# Mutating a minibinder against a Gimesia zinc-finger protein

The starting design is a helical, 66-residue minibinder that lays its fourth helix across a transcription factor zinc-finger domain-containing protein from Gimesia. Structures and outcomes here are all computed, not measured.

Target: MWFDTDTLFYGQDGPDYDLVCPSCGGRCVGKTYARGVHGTYRNPYIGFCVKRILCSQCGIVDELKSGASLEHRFWYRICIGDNVLWAENENRLRQIRDVLRGNEDRNQAALYALPQWLIKGSNRSKAIVKIEQMLADRSLRGTANG

Starting design: QSLMDRIDEAYDNAGSNEEFYEGLKALLADEEVRASISKDERMFLIAAILLAKEAVENPGISVEAN

Predicted starting complex, target first:
Amino acid sequence: MWFDTDTLFYGQDGPDYDLVCPSCGGRCVGKTYARGVHGTYRNPYIGFCVKRILCSQCGIVDELKSGASLEHRFWYRICIGDNVLWAENENRLRQIRDVLRGNEDRNQAALYALPQWLIKGSNRSKAIVKIEQMLADRSLRGTANG
Amino acid sequence: QSLMDRIDEAYDNAGSNEEFYEGLKALLADEEVRASISKDERMFLIAAILLAKEAVENPGISVEAN
């Protein structure tokens, strides 16, 4: 947990991201920090920026100077038709799967920042299958063909 | 009582951003609240606390829903 009850300040280490390596295209780790907070008091969220990229495939270590979220480089994605949701890491995939498996309503979708297209109808079942495949094989990124 | 109900109550009872911020911190410090909420809900409350802190420090920032 990147925040605890005794510290309420920016710059704390955030969750690790699973990213596409800028050098080799493989899956790599982005170390993050909390940059700021956004939204409204009924829908707040913490923004994260990547400070370091560590690739075990090609060995690069890249220290990032500026506040970039690198969300466009996330490794994992959930694709159903034309809809895409990028997931920042395996823990996020598990969280999404758990929410989709439960009898969650719209309030819980807001709490976990899930789009409406993901939680409706048959898309829930399709997404669960795709997430399980990615959790079983870390080399998978999730595809519409998948 | 849901976490969101408690947050709304703190907002409604506050006469200023400073009072709202202090109310949210008190909510997180409340042992009954901490025992009743999940880790995900705790992170939601922490995000709300940080948003209120920004509004205290930067008057142009609004904490209100559209």

Helix 4 covers the target's Val37, Pro44 and Ile46 and reaches its Leu111 and Tyr112. The binder's first two helices and tail gather around a target loop bearing Tyr41 and Arg42. Each mutant is compared with the parent, the best design so far.

## A48L

The binder's Ala48 grazes the target's Tyr41 and Pro44. What A48L produces is much weaker predicted binding. No reliable pose emerges; perhaps leucine cannot fit with helix 4 seated this way.

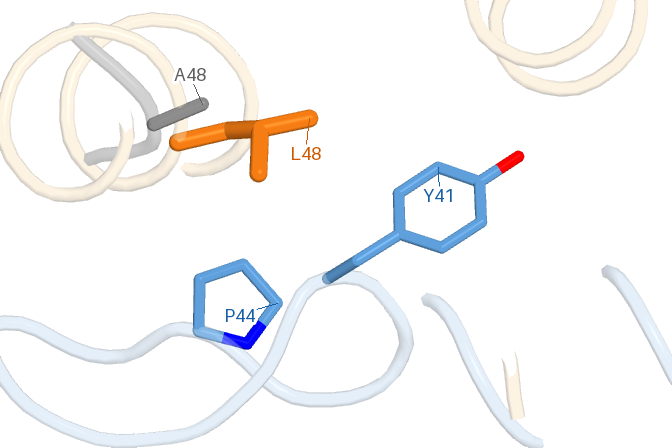
A48L by the target's Tyr41 and Pro44, with the old side chain gray, the new orange and target residues blue. The close-ups each come from a single predicted structure, whose polar contacts are dashed; the text counts only contacts that most of the models share.

## F44S/L51Y

The binder's Phe44 rests on the target's Pro44 and Leu111, and Leu51 on the target's Val37 and Thr40. This mutant is dropped, with far poorer predicted binding and no settled pose. Serine removes a hydrophobic ring and tyrosine adds bulk; either could be responsible.

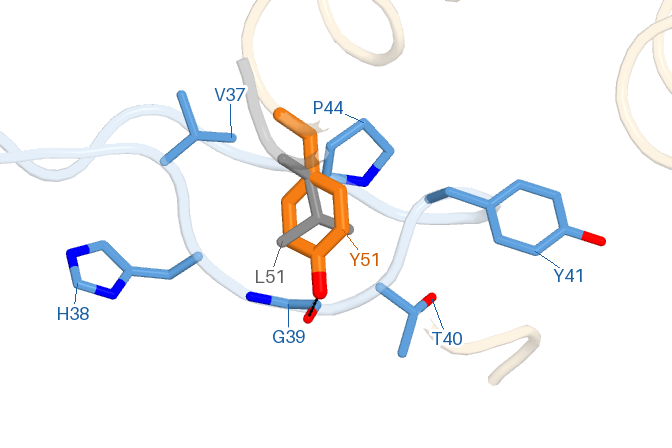
L51Y near the target's Val37, Thr40 and Tyr41.

## I46F/E54H/E64N

The binder's Ile46 touches the target's Leu8, Glu54 hydrogen-bonds to target Tyr10, and Glu64 skims target Thr40 and Tyr41. Modelled in complex, the mutant seems no different as a binder, so the parent stays. The pose shifts: Phe46 finds no lasting partner, while His54 meets the target's Val37 and Asn64 its Tyr41. Losses and gains may cancel.

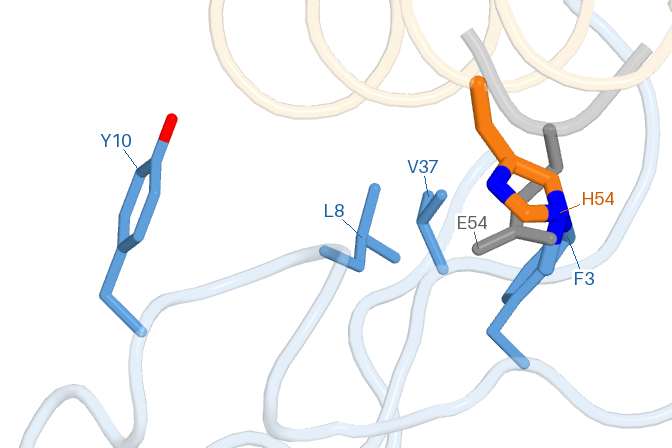
E54H near the target's Tyr10 and Val37.

## R34D/F44Y

The binder's Arg34 has no regular target partner, while Phe44 covers the target's Pro44 and Leu111. R34D/F44Y appears detrimental to predicted binding, and its pose is uncertain. A hydroxyl may suit that greasy patch poorly, though the charge reversal could also matter.

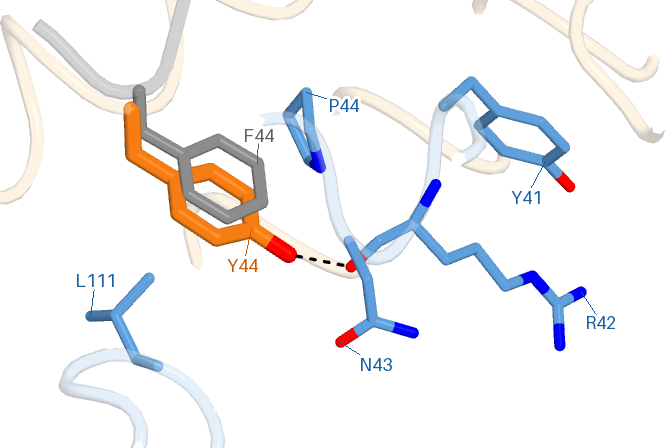
F44Y near the target's Pro44 and Leu111.

## L28Y/L50F/E54Q

The binder's Leu28 makes no consistent target contact, Leu50 lies on target Val37 and Ile46, and Glu54 bonds to target Tyr10. Under these mutations, the interface is expected to be neither stronger nor weaker. In a shifted pose, Phe50 spreads over the target's Thr5, Asp6, Phe9, Tyr10 and Val37, and Gln54 adds a hydrogen bond to that valine's backbone. The binder's Asp40 loses its bond to target Gln95, possibly offsetting this. The parent stays.

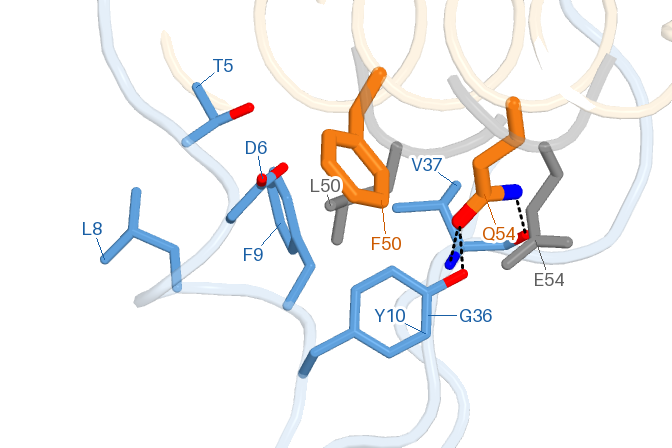
L50F and E54Q by the target's Phe9, Tyr10 and Val37.

## I7W/A65N

The binder's Ile7 leans on the target's Tyr41, and Ala65 brushes target Thr40. The thing to know about I7W/A65N is that it weakens the predicted interaction. With no dependable pose, crowding by tryptophan is only a guess.

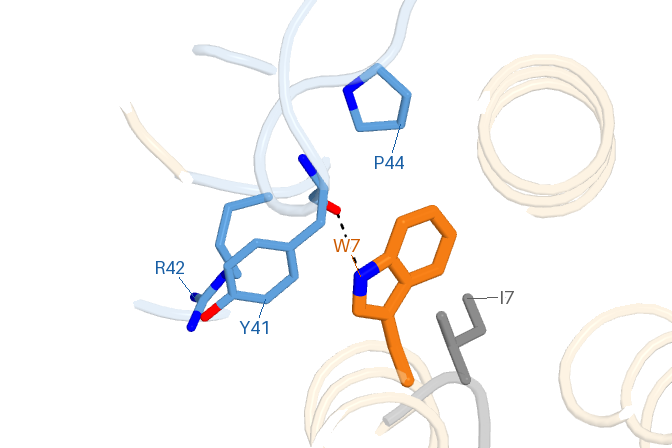
I7W beside the target's Tyr41 and Arg42.

## F44L/L50R/L51P

The binder's Phe44, Leu50 and Leu51 together cover the target's Val37, Thr40, Pro44, Ile46 and Leu111. The result is much weaker predicted binding, without a clear pose. Proline probably disrupts helix 4, but the mutations cannot be separated.

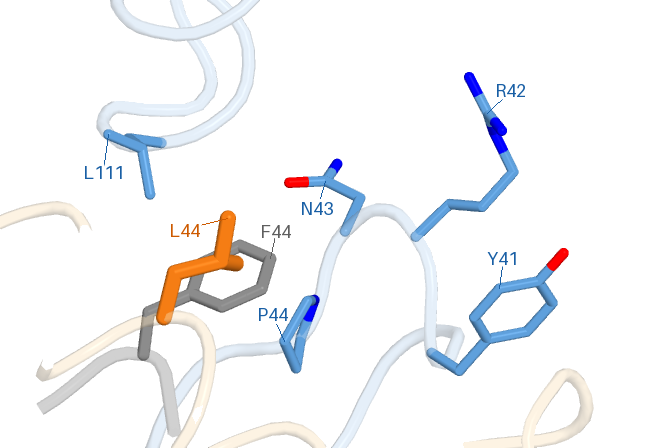
F44L near the target's Pro44 and Leu111.

## D40E/V63Q

The binder's Asp40 hydrogen-bonds to the target's Gln95 and Tyr112, while Val63 holds target Tyr41 through packing and a backbone bond. This one is dropped, being predicted to bind worse. The pose is unresolved, though a longer acid or a polar replacement for valine could each disturb the fit.

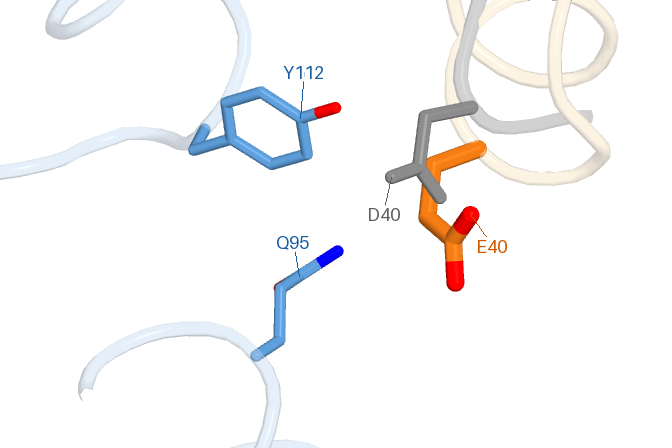
D40E by the target's Gln95 and Tyr112.

## M4F

The binder's Met4, in helix 1, lies against the target's Arg42. Modelled in complex, M4F seems a stronger binder and becomes the parent. The ring settles on the target's helical Asn107, Ala110 and Leu111, probably giving helix 1 a hydrophobic foothold. The binder's Met43 and Ile46 also pick up target Phe9, while Asp40 releases target Gln95.

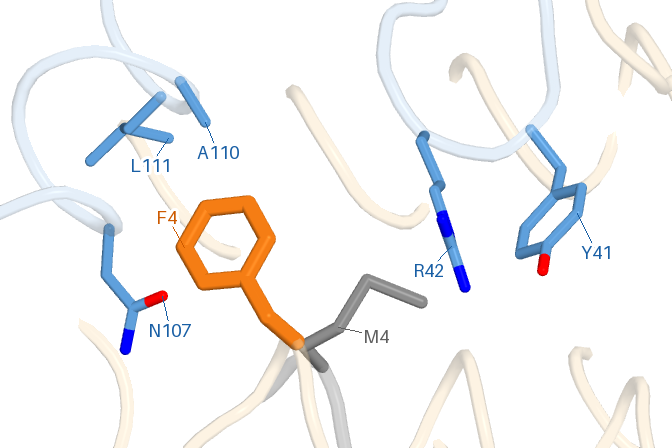
M4F among the target's Arg42, Asn107, Ala110 and Leu111.

## A48L on the Phe4 parent

The binder's Ala48 now sits against the target's Pro44. A48L appears severely detrimental to predicted binding, again leaving no credible pose. The space presumably remains too tight.

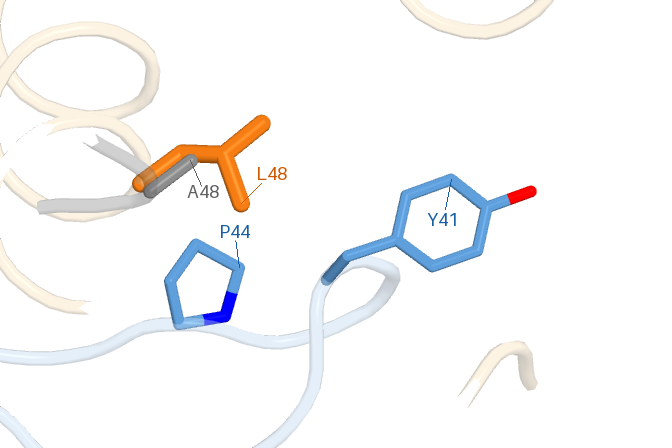
A48L by the target's Tyr41 and Pro44.

## A47I

The binder's Ala47 touches only the target's Pro44. Under A47I, the interface is predicted to strengthen, and the mutation is carried forward. Isoleucine reaches the target's Val37, Pro44, Tyr45 and Ile46, apparently filling hydrophobic space over the strands that alanine leaves empty.

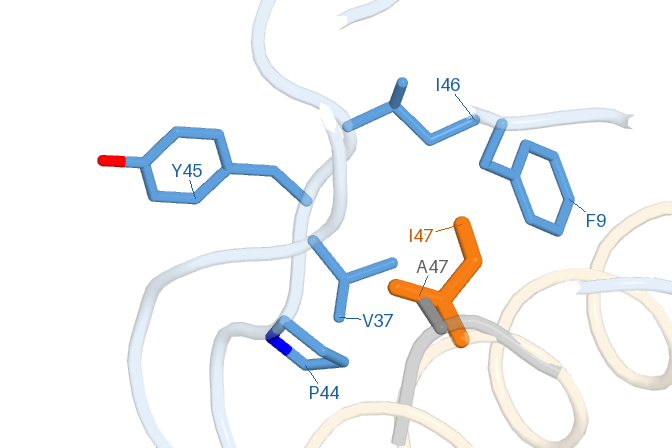
A47I against the target's Val37, Pro44, Tyr45 and Ile46.

## D8S/D40N/L51Q

The binder's Asp8 bonds to the target's Tyr41 and pairs with its Arg42. Asp40 bonds to target Tyr112, and Leu51 lines the target from Val37 to Thr40. These mutations greatly weaken the predicted interaction, and no firm pose remains. Losing a salt bridge and making a greasy contact polar are both plausible causes.

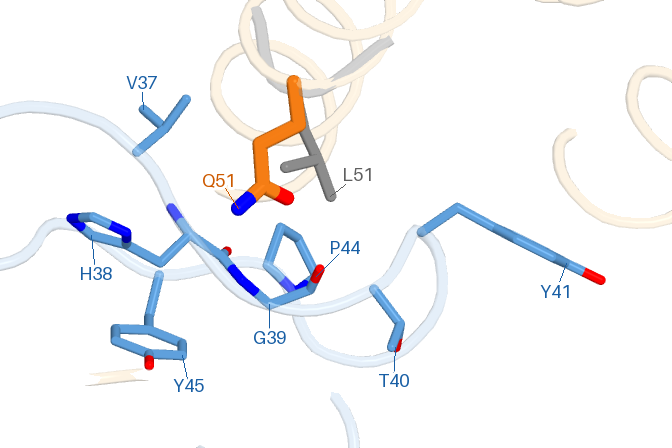
L51Q laid onto the parent's pose, near the target's Val37, His38 and Thr40.

## A48L/L50R/E54N

The binder's Ala48 contacts the target's Pro44, Leu50 covers target Phe9 and Val37, and Glu54 just reaches that valine. What this trio produces is tighter predicted binding, making it the parent.

Leu48 now packs on the target's Tyr41 and Pro44. Arg50 keeps leucine's contacts and adds a hydrogen bond to target Thr5 and a salt bridge to target Asp6, while Asn54 stays marginal. Leu48 and Arg50 both appear in earlier losing mutants, so context evidently matters. Ile47 or Arg50 may seat the helix so that leucine fits, but no mutant isolates this.

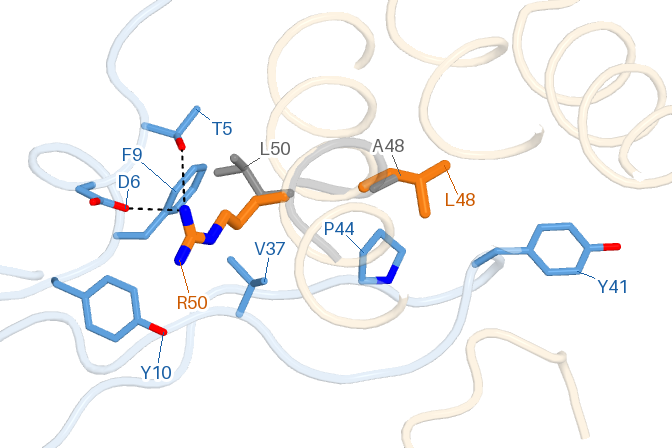
L50R and A48L with the target's Thr5, Asp6, Tyr41 and Pro44.

## L28Y

The binder's Leu28, in helix 2, has no persistent target partner. L28Y brings no predicted gain or loss and is left behind. Tyrosine reaches the target's Phe3, a contact perhaps too peripheral to matter.

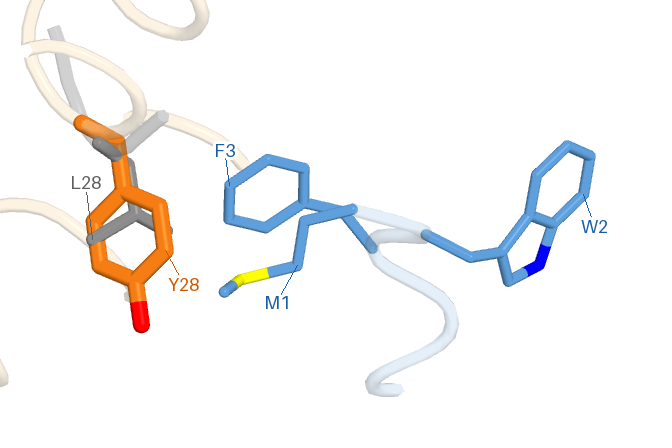
L28Y near the target's Met1, Trp2 and Phe3.

## F4H/D8L/E64D

The binder's Phe4 rests on the target's Asn107 and Leu111, Asp8 pairs with target Arg42, and Glu64 grazes target Thr40. In the model, this mutant seems a far weaker binder. His4 retains only the target's Asn107, and Leu8 loses the salt bridge. Together these losses probably loosen helix 1, outweighing Asp64's new backbone bond to target Tyr41.

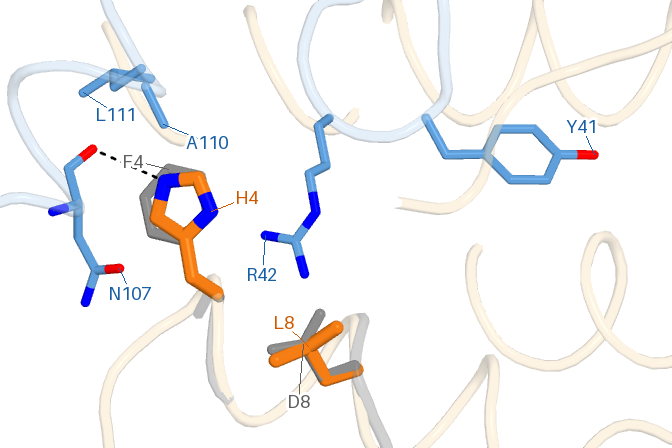
F4H and D8L near the target's Arg42, Asn107 and Leu111.

## Y11F/D40E/R50F

The binder's Tyr11 packs on the target's Tyr41, Asp40 bonds to target Tyr112, and Arg50 bonds to target Thr5 and Asp6. The combination appears detrimental to predicted binding. All three replacements still pack against the target, but Glu40 and Phe50 make none of those polar bonds, which likely explains the decline.

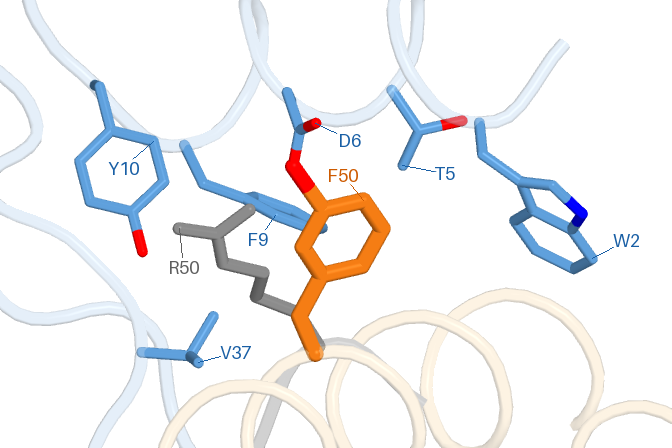
R50F by the target's Thr5, Asp6, Phe9 and Val37.

## N54D/A65Y

The binder's Asn54 skims the target's Val37, and Ala65 touches target Arg42. Under N54D/A65Y, the interface is expected to strengthen, and both are kept. Tyr65 packs on the target's Tyr41 and Arg42 and forms a backbone bond with the latter, plausibly fastening the tail. Asp54 hardly meets the target, but its neighbour Arg50 gains target Tyr10, so either mutation may contribute.

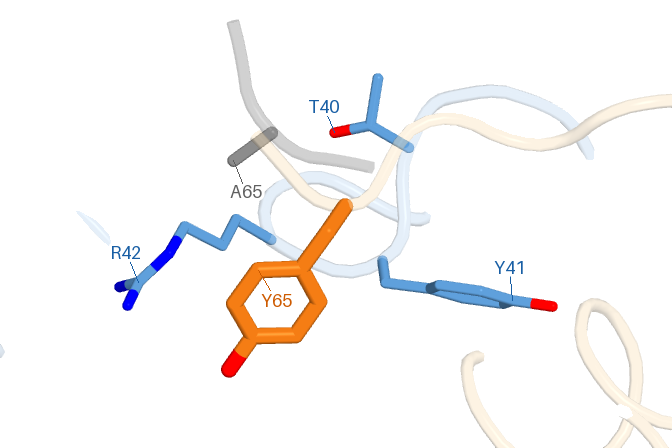
A65Y beside the target's Thr40, Tyr41 and Arg42.

## What the target wants

The best design is this last mutant, carrying M4F/A47I/A48L/L50R/E54D/A65Y and predicted to bind far better than the start.

Final design: QSLFDRIDEAYDNAGSNEEFYEGLKALLADEEVRASISKDERMFLIILIRLAKDAVENPGISVEYN

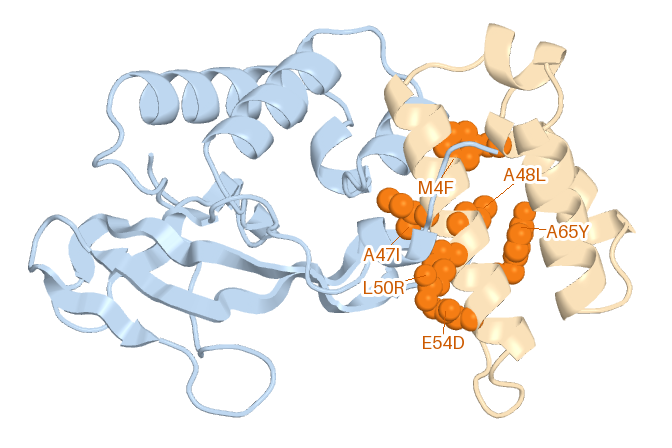
The final complex, with the target pale blue, the binder pale orange and side chains changed from the start as orange spheres.

The predictions favor a hydrophobic face on helix 4, with the binder's Phe44, Ile47 and Leu51 over the target's Val37, Pro44, Ile46 and Leu111. They also favor phenylalanine at binder position 4, against target Ala110 and Leu111. Only the gains from Phe4 and Ile47 are isolated by single mutations.

Around that core, the favored binder has Asp8 facing target Arg42, Arg50 facing target Asp6, and Asp40 bonded to target Tyr112. Its Tyr11, Phe20, Val63 and Tyr65 enclose the target's Tyr41, with backbone bonds securing the tail.

The models argue against replacing the binder's Asp8, Asp40, Phe44 or Leu51, although those changes always come with others. Tyrosine at binder position 28 adds no predicted benefit. Leucine at position 48 is best avoided on its own, since it is favored only alongside Ile47, Arg50 and a changed position 54.